The target is an ABM domain-containing protein from Nocardia.

Target sequence: MSTLTLNVRFAAKPGREAELREVLQEMIEPTLAEHGCLGYELYLHPTDPSRVVLLEEWVDADALAAHFETPHLKQCAAALDDILVEPFQLRRFTEI

Starting binder sequence: SFSAIYMLIVYTIDNAFESGKPLDFERAKRYFDEFEEENPDEPKLIDLIDEFLELYERIEENGGNAAAYADEFNELYDAIQEEYRKFFRRKNQ

Predicted structure:
């Protein structure tokens, strides 16, 4: 089983930049407590406050599938429906 | 939330493809039915998601060899993502 690395890109609507960062920041602690979460880091663009990236690492695909079912993920996704200017862009990578 | 439902449908299928494990059809179908019920005016996106599920039925019928279907999988995935962007724009107007 190979670990999964995710790069997830978010773009906020004008005026919703702080909300985007707050919503994603609230995901960090409960996600790190999930079984199989190896890393969950939020990165801010240095000059464009509307752009945020999550770098995630999961032990396997089953752990990631469980993450998508969590209440904190569902709450975050519901908030993002109104905050994002476009759908988030998720790219996955498998090592080895 | 339509992002949450979409994520559960598409990434459930994508995770089965990447892991080589059988697709949890009952879970995927449950979320697909929920999306369709909430979004009856989205026939193109609904049809593409249905094609994704049908692709997995064919994969299972051929011994679970998902790699043999990689080109078809990637084409469907890209088409779904494009239609979802259009759906997202409609919902945000």
């Amino acid at each position: 089983m190979s670990t999964l690395t995710l790069n997830v890109r978010f773009a906020a609507k004008p005026g919703r930049e702080a909300e985007l960062r707050e919503v994603l920041q609230e995901m960090i602690e409960p996600t790190l407590a999930e079984h199989g979460c190896l890393g969950y880091e939020l990165y801010l663009h240095p000059t464009d406050p509307s752009r945020v990236v999550l770098l995630e690492e999961w032990v396997d695909a089953d752990a990631l599938a469980a993450h998508f079912e969590t209440p904190h993920l569902k709450q975050c996704a519901a908030a993002l429906d109104d905050i994002l200017v476009e759908p988030f862009q998720l790219r996955r990578f498998t090592e080895i | 939330s339509f992002s949450a439902i979409y994520m559960l449908i598409v990434y459930t299928i994508d995770n089965a493809f990447e892991s080589g494990k059988p697709l949890d059809f009952e879970r995927a179908k449950r979320y697909f039915d929920e999306f369709e019920e909430e979004n009856p005016d989205e026939p193109k996106l609904i049809d593409l998601i249905d094609e994704f599920l049908e692709l997995y039925e064919r994969i299972e019928e051929n011994g679970g060899n998902a790699a043999a279907y990689a080109d078809e999988f990637n084409e469907l995935y890209d088409a779904i993502q494009e239609e979802y962007r259009k759906f997202f724009r409609r919902k945000n107007q």

Every structure and outcome here is a model's prediction, and none has been checked by experiment.

## Design 1

We begin with Y11M and N15D, a pair predicted to be very damaging. Both sit in the binder's first helix, where Tyr11 rests against the target's Phe68 and Leu90, and Asn15 hydrogen-bonds to the target's Arg92. The model cannot place the variant reliably, so we can only infer why. Aspartate could still pair with arginine, which casts suspicion on trading a broad ring for flexible methionine.

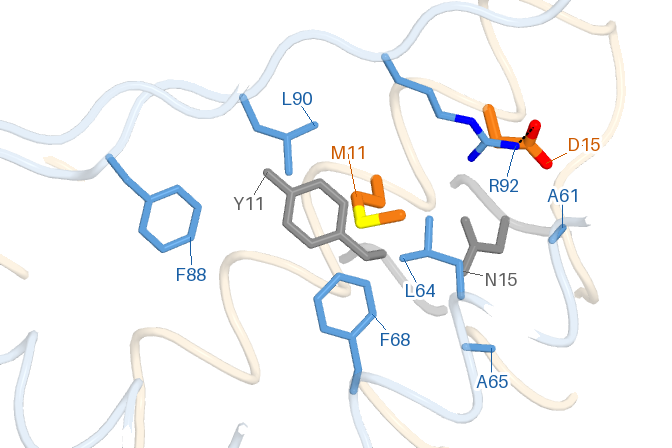
Y11M and N15D near the target's Phe68, Leu90 and Arg92, with old side chains gray, new ones orange and target residues blue. Here and below, any dashes link polar atoms that lie close in one sampled model; the text goes by what most predictions agree on, which may be fewer bonds.

## Design 2

With M7K and R27Y, the modelled interaction gets much weaker. Binder Met7, in helix 1, lies against the target's Phe68, Leu73 and Phe88, a greasy setting for a charged lysine. In helix 2, tyrosine cannot reproduce Arg27's salt bridge to target Glu69. No dependable complex emerges, and either mutation could be responsible.

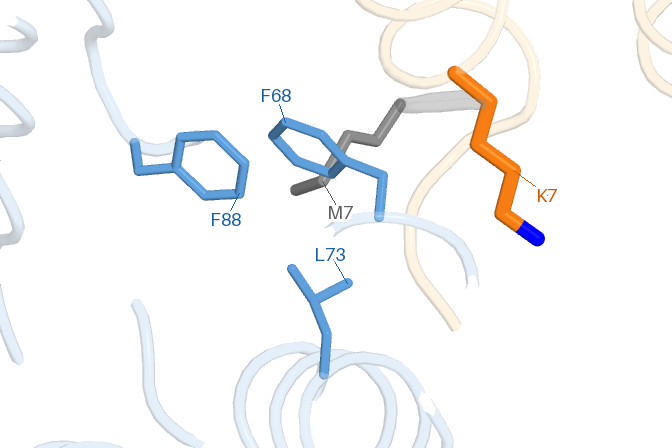
M7K with the target's Phe68, Leu73 and Phe88.

## Design 3

F2I with Y11R is far inferior by the score. Binder Phe2, at the start of helix 1, leans on target Asp81 and bonds to it through the backbone, a bond isoleucine could in principle keep. Arginine at position 11 would bring a charge to the target's nonpolar Phe68 and Leu90. That seems the greater problem, though the binder's placement is too uncertain to tell.

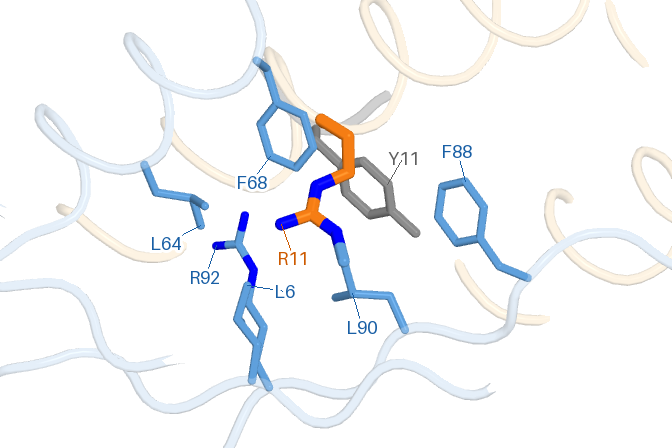
Y11R among target residues including Phe68, Phe88 and Leu90.

## Design 4

Next come M7Y and Y31E, predicted to diminish binding sharply. Tyrosine may be too rigid for the hydrophobic spot that binder Met7 occupies. In helix 2, Tyr31 hydrogen-bonds to target Glu69, and a glutamate would replace that donor with a like charge. These remain inferences, since the model finds no convincing arrangement.

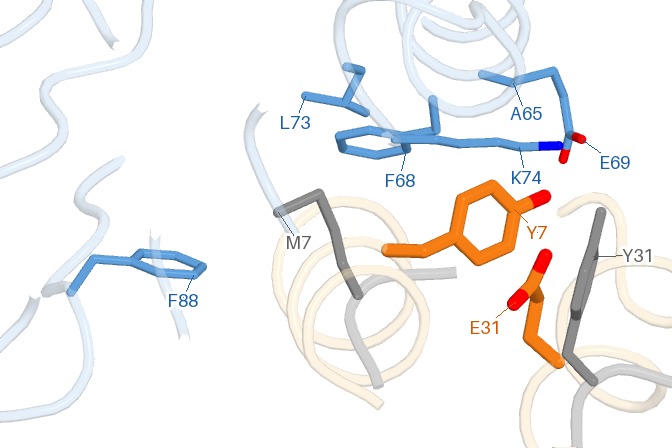
M7Y and Y31E beside the target's Phe68, Glu69, Leu73 and Lys74.

## Design 5

The combination of D14N and F88N is predicted to be highly damaging. The first removes the charge behind a salt bridge from helix 1 to target Arg92. The second replaces the binder's own Phe88, in helix 4, which covers the target's loop at Leu84, Glu86 and Pro87. Small, polar asparagine probably covers it poorly, but there is no trustworthy structure to confirm this.

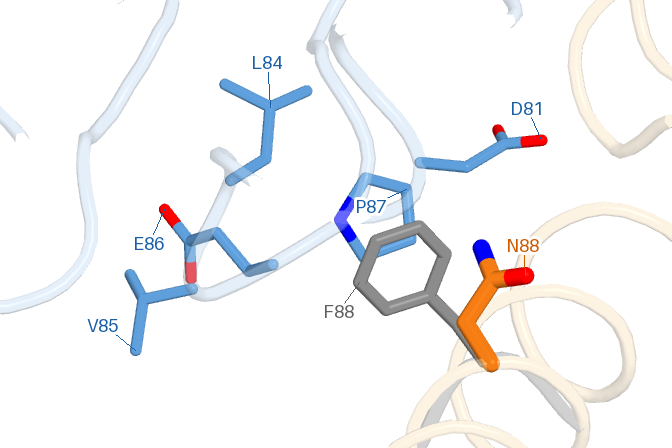
F88N laid onto the earlier design's pose, by the target's Leu84, Glu86 and Pro87.

## Design 6

S3V and Y11A leave the modelled interaction far weaker. Binder Ser3, in helix 1, bonds to target Asp81 through both backbone and side chain, and valine has no hydroxyl to offer. Alanine at position 11 removes the ring that meets the target's Phe68 and Leu90. With the docking unresolved, both losses are plausible causes.

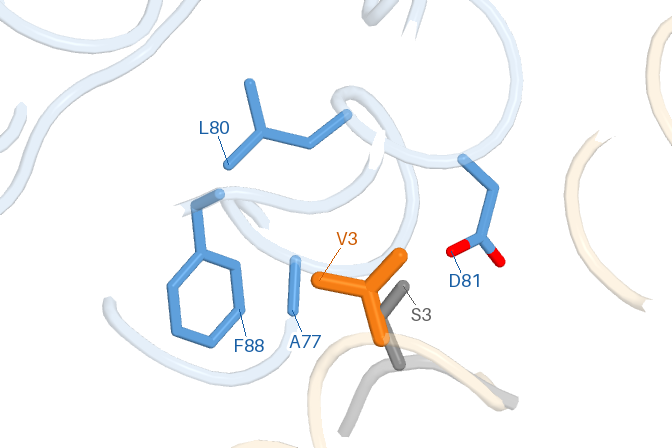
S3V near the target's Ala77, Leu80, Asp81 and Phe88.

## Design 7

K21E with N92V is inferior by the score. Lys21, in the loop after the binder's first helix, forms a salt bridge with target Asp62, which glutamate would be expected to repel. Near the end of helix 4, valine cannot make Asn92's hydrogen bond to target Lys13. The model settles on no clear binding mode.

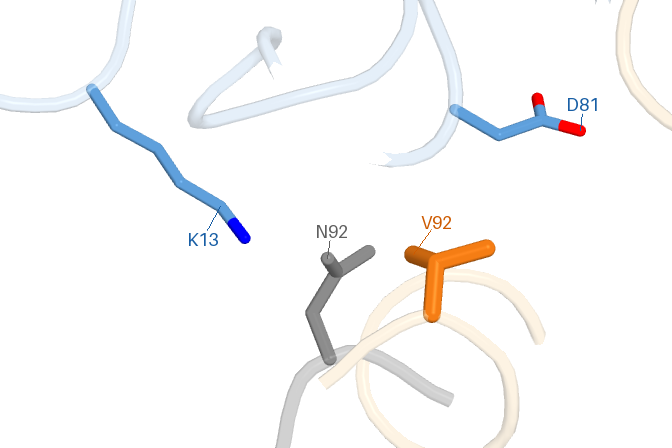
N92V with the target's Lys13 and Asp81.

## Design 8

Y11G and F88W together are predicted to diminish binding. Glycine strips away the side chain facing target Phe68 and Leu90, and tends to loosen a helix. Tryptophan keeps binder position 88 aromatic but asks for more room against the target's loop around Pro87. The resulting complex is too uncertain to separate these effects.

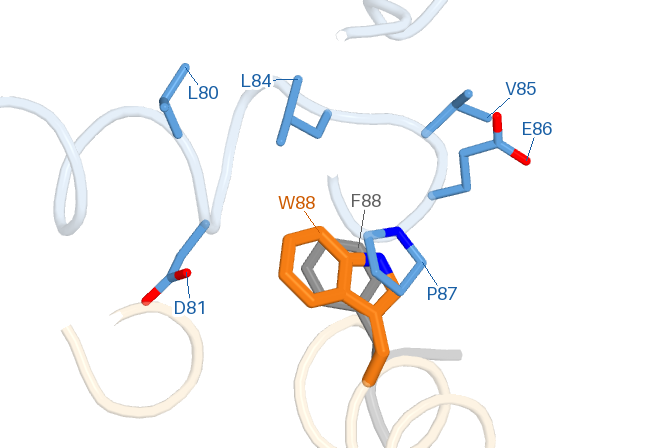
F88W beside the target's Leu84, Val85, Glu86 and Pro87.

## Design 9

K21E returns with N92D, and the pair is far inferior to the working design by the score. Again the salt bridge to target Asp62 is given up, and no reliable placement appears. Aspartate at binder position 92 might seem a good partner for target Lys13, yet this design falls further than its valine counterpart. The target's nearby Asp81 and Asp82 may make an acid unwelcome.

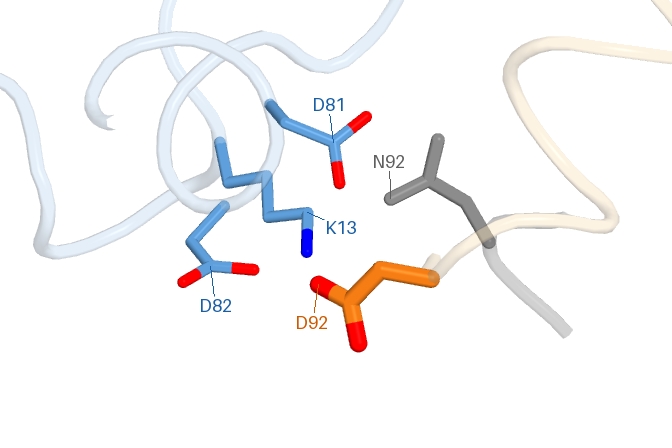
N92D near the target's Lys13, Asp81 and Asp82.

## Design 10

For K21P with F88W, the prediction is a steep loss of binding. Proline cannot pair with target Asp62 and would constrain the binder's loop, while tryptophan again enlarges the group facing target Leu84 and Pro87. The model yields no credible complex. Tryptophan has had an unpromising partner both times, so its own effect is unknown.

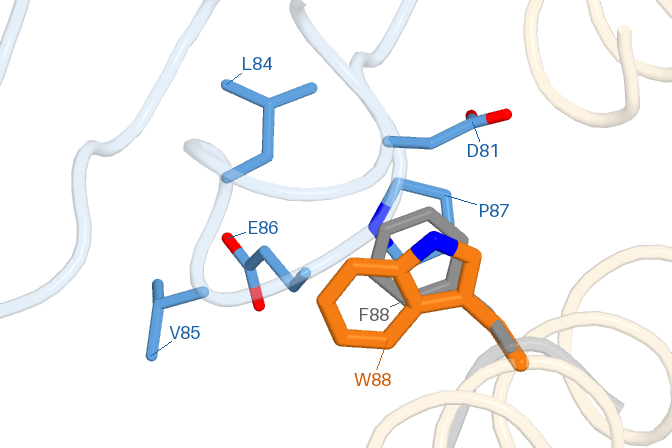
F88W with the target's Asp81 and Leu84 through Pro87.

## Design 11

Y31I and R85Q are predicted to be strongly damaging. Isoleucine cannot supply the hydrogen bond from binder Tyr31 to target Glu69. In helix 4, glutamine shortens and neutralizes Arg85, which rests on target Pro87. The lost hydroxyl is a reasonable suspect, although the variant has no well-defined position on the target.

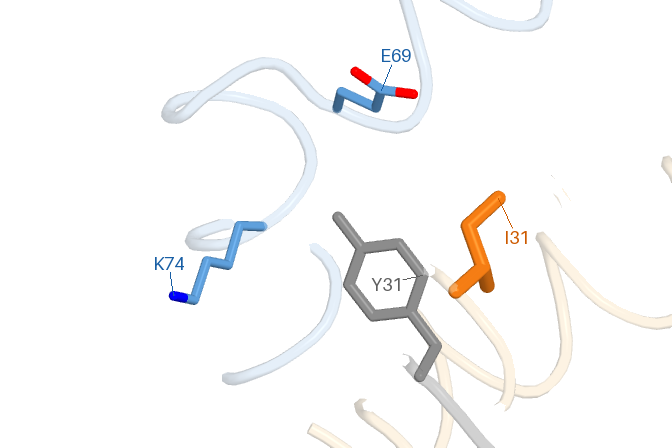
Y31I facing the target's Glu69 and Lys74.

## Design 12

When K21R accompanies N92D, the modelled interaction gets much weaker, with no dependable docking. Arginine retains the positive charge that binder Lys21 presents to target Asp62, so this looks the milder mutation. Suspicion falls again on replacing Asn92, the binder's link to target Lys13, though that substitution is not tested alone.

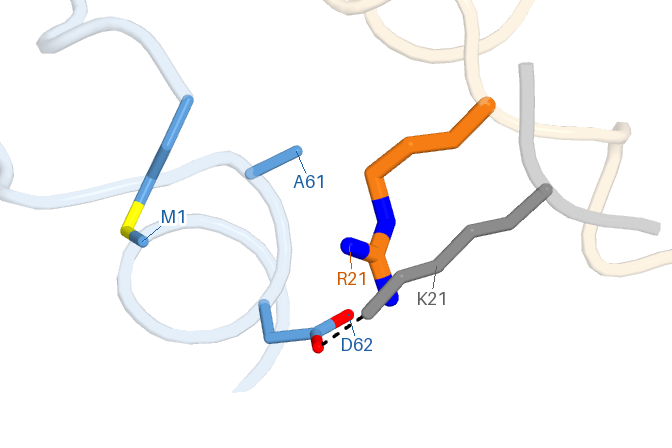
K21R near the target's Met1, Ala61 and Asp62.

## Design 13

E18R and R85A are predicted to boost binding greatly. At the end of helix 1, Arg18 lies against target Arg92 as the glutamate did, and in helix 4, Ala85 keeps the contact with target Pro87. Elsewhere, binder Ser3 gains contact with target Ala77, Leu8 with target Lys74, and Tyr11 with target Phe88. Binder Met7 loses touch with that phenylalanine, and Asp14 loses its salt bridge to target Arg92.

The local contacts do not explain the gain, especially with arginine now beside arginine. Helix 1 may simply seat better. Both mutations enter the working design.

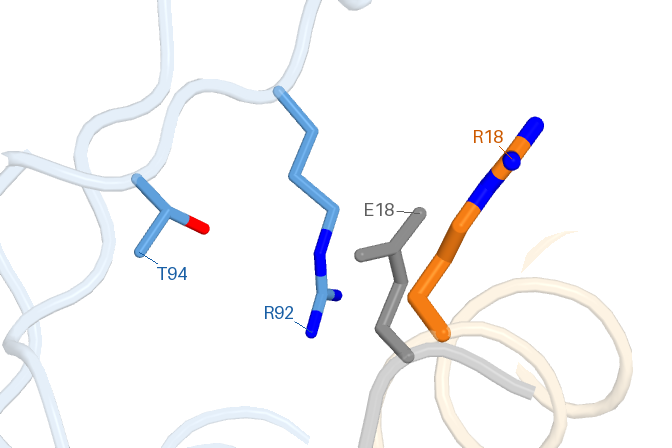
E18R with the target's Arg92 and Thr94.

## Design 14

Adding S3T and T12Q, both in helix 1, is predicted to be advantageous. Threonine preserves serine's bonds to target Asp81 and contact with Ala77, and now also meets target Phe88, presumably thanks to its extra methyl. Binder Thr12 only grazed target Phe68, whereas the longer glutamine lies against Phe68 and Ala65 and bonds to the Ala65 backbone.

Binder Asn15 also reaches target Ala61, and Tyr31 gains a hydrogen bond to target Lys74. Either mutation could contribute, and we carry both forward.

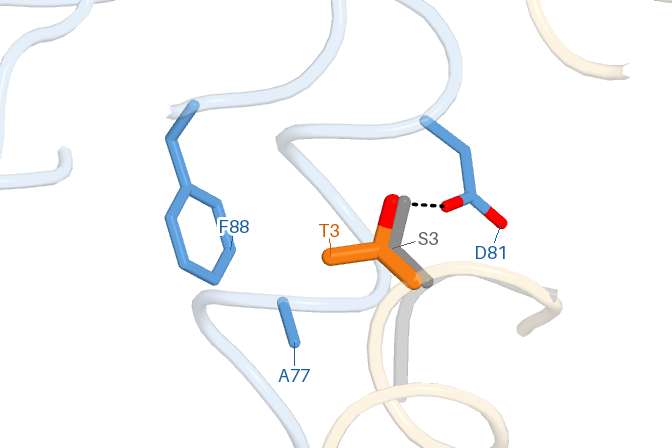
S3T beside the target's Ala77, Asp81 and Phe88.

## Design 15

With Y6R and G64L, the design is superior by the score. Binder Tyr6, in helix 1, had no consistent contact, but arginine hydrogen-bonds to the backbone of target Phe88. Position 64, in a binder loop, makes no lasting contact as glycine or leucine, so any effect there is probably indirect.

Binder Gln12 gains a bond to target Glu69, while binder Phe88 loses a contact with target Val85. The new hydrogen bonds may account for the improvement, and both mutations join the working design.

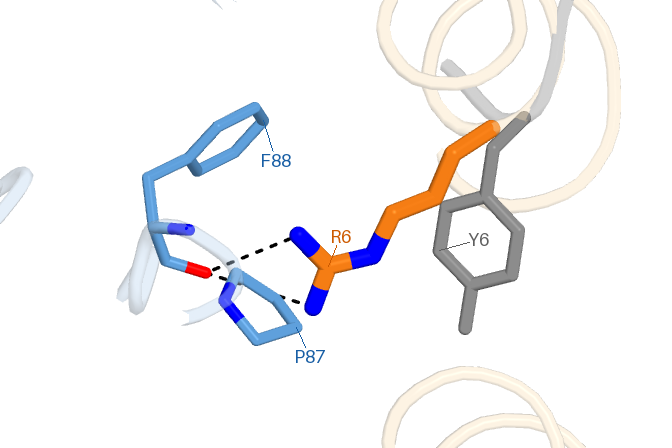
Y6R near the target's Pro87 and Phe88.

## Design 16

F2Y and L8R are predicted to be tolerated, leaving the score about level. Binder Tyr2 keeps its hold on target Asp81 and adds a bond to that residue's backbone. In helix 1, Leu8 rested on the target's Phe68, Glu69 and Lys74. Arginine gives up the packing against Phe68, but bonds to the backbone of target Phe68, Glu69 and Thr70 and forms a salt bridge with Glu69.

It also brings its charge close to target Lys74, whose bond to binder Tyr31 disappears. Gains and costs seem to cancel, and the working design stays as it is.

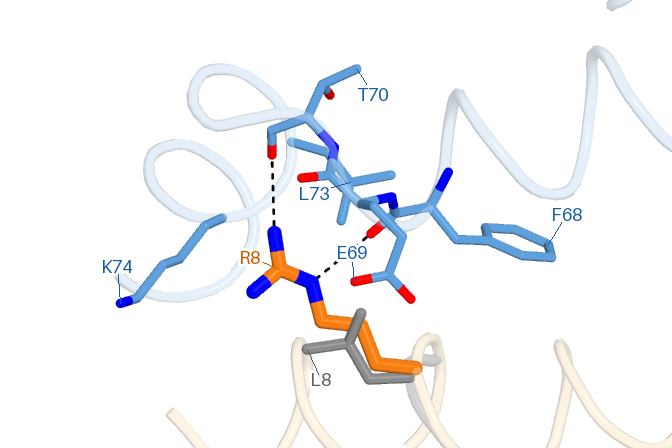
L8R among the target's Phe68, Glu69, Thr70, Leu73 and Lys74.

## Design 17

Y11I with N92L makes the modelled interaction far weaker. Binder Ile11 still meets target Phe68 and Leu90 but loses target Phe88, suggesting that hydrophobicity without tyrosine's reach is insufficient. Binder Leu92 forfeits the hydrogen bond to target Lys13 and only brushes Lys13, Leu84 and Val85. The links from binder Gln12 to target Glu69 and from Asn15 to target Ala61 also vanish.

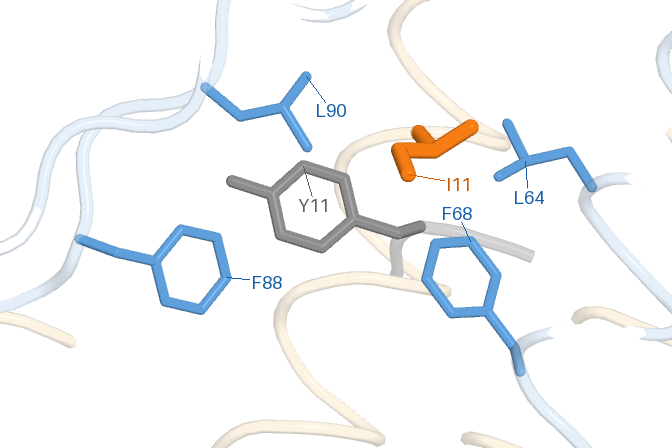
Y11I with the target's Leu64, Phe68, Phe88 and Leu90.

## Design 18

L8D and F88Q are predicted to be severely damaging. Aspartate would remove binder Leu8's nonpolar contact with target Phe68 and put an acid beside Glu69. Glutamine, like asparagine earlier, takes away the binder's ring over target Leu84, Glu86 and Pro87. The model cannot dock this variant convincingly, so both explanations are tentative.

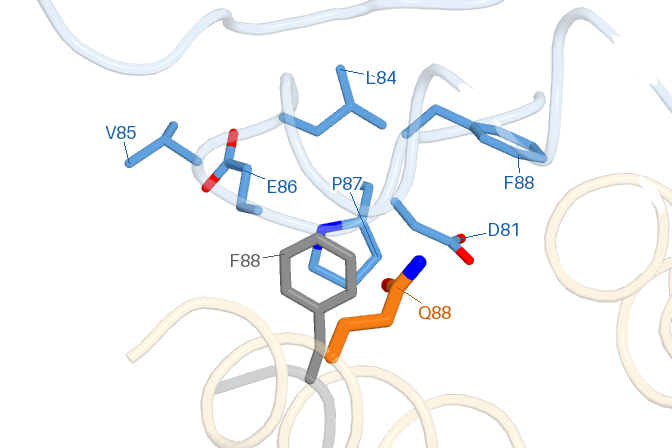
F88Q laid onto the earlier design's pose, near the target's Leu84, Glu86 and Pro87.

## Design 19

R6Y with Y11A is far inferior by the score. The restored binder Tyr6 keeps the bond to the backbone of target Phe88, so that bond does not require arginine, and it packs against Pro87 and Phe88. Binder Ala11, however, retains only target Phe68, losing Phe88 and Leu90.

Binder Val10, Asn15 and Phe88 gain contacts with target Phe88, Arg92 and Val85, respectively. Meanwhile binder Ser1 loses its bond to target Ala78, Met7 leaves target Phe68, and Leu8 leaves target Glu69. Removing the Tyr11 ring probably unsettles helix 1.

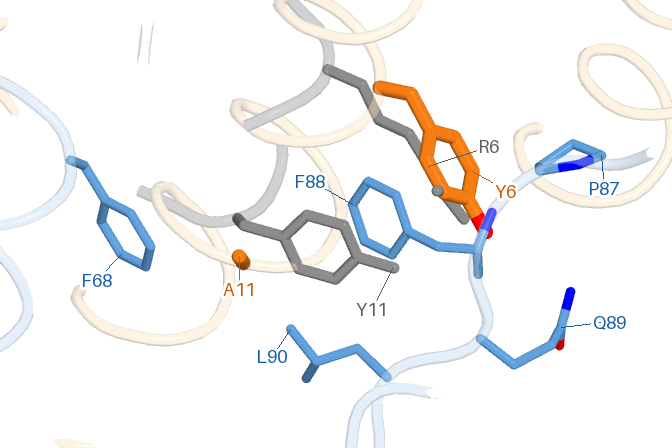
Y11A and R6Y with the target's Phe68, Pro87, Phe88 and Leu90.

## What the predictions favor

The best overall is design 15, carrying S3T, Y6R, T12Q, E18R, G64L and R85A. It is far superior to the start by the score, and its interface is modelled with confidence.

Final binder sequence: SFTAIRMLIVYQIDNAFRSGKPLDFERAKRYFDEFEEENPDEPKLIDLIDEFLELYERIEENGLNAAAYADEFNELYDAIQEEYAKFFRRKNQ

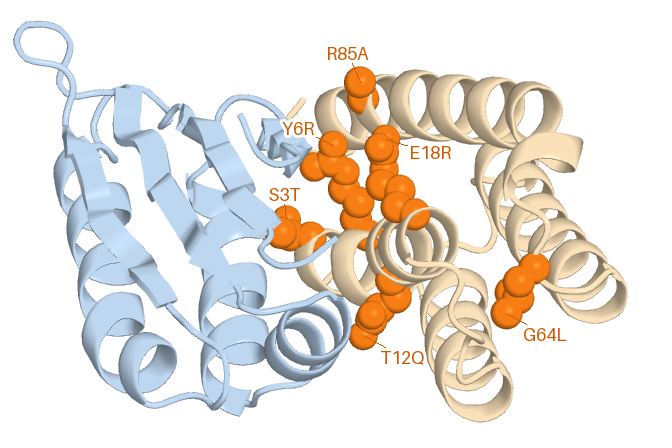
The whole final complex, with the target pale blue, the binder pale orange and side chains that differ from the start as orange spheres.

The predictions favor a first helix that lays Met7, Leu8 and Tyr11 across the target's hydrophobic patch of Phe68, Leu73, Phe88 and Leu90. Position 7 appears to want a flexible nonpolar chain and position 11 a broad ring, while position 8 can accommodate arginine. In helix 4, the binder's Phe88 provides aromatic cover for the target's loop around Pro87.

Around this core, the models favor well-matched polar groups: a small hydroxyl-bearing residue at binder position 3 for target Asp81, glutamine at 12 for target Ala65 and Glu69, and a donor at 6 for the backbone of target Phe88. They also favor keeping binder Asn15 by target Arg92, Lys21 by Asp62, Arg27 and Tyr31 by Glu69, and Asn92 by Lys13.

Since the mutations come in pairs, these preferences are inferences. The predictions argue against shrinking binder Tyr11 or Phe88, charging positions 7 or 11, removing the hydrogen-bonding groups at 3, 31 or 92, and facing the target's Asp62 or Glu69 with another acid.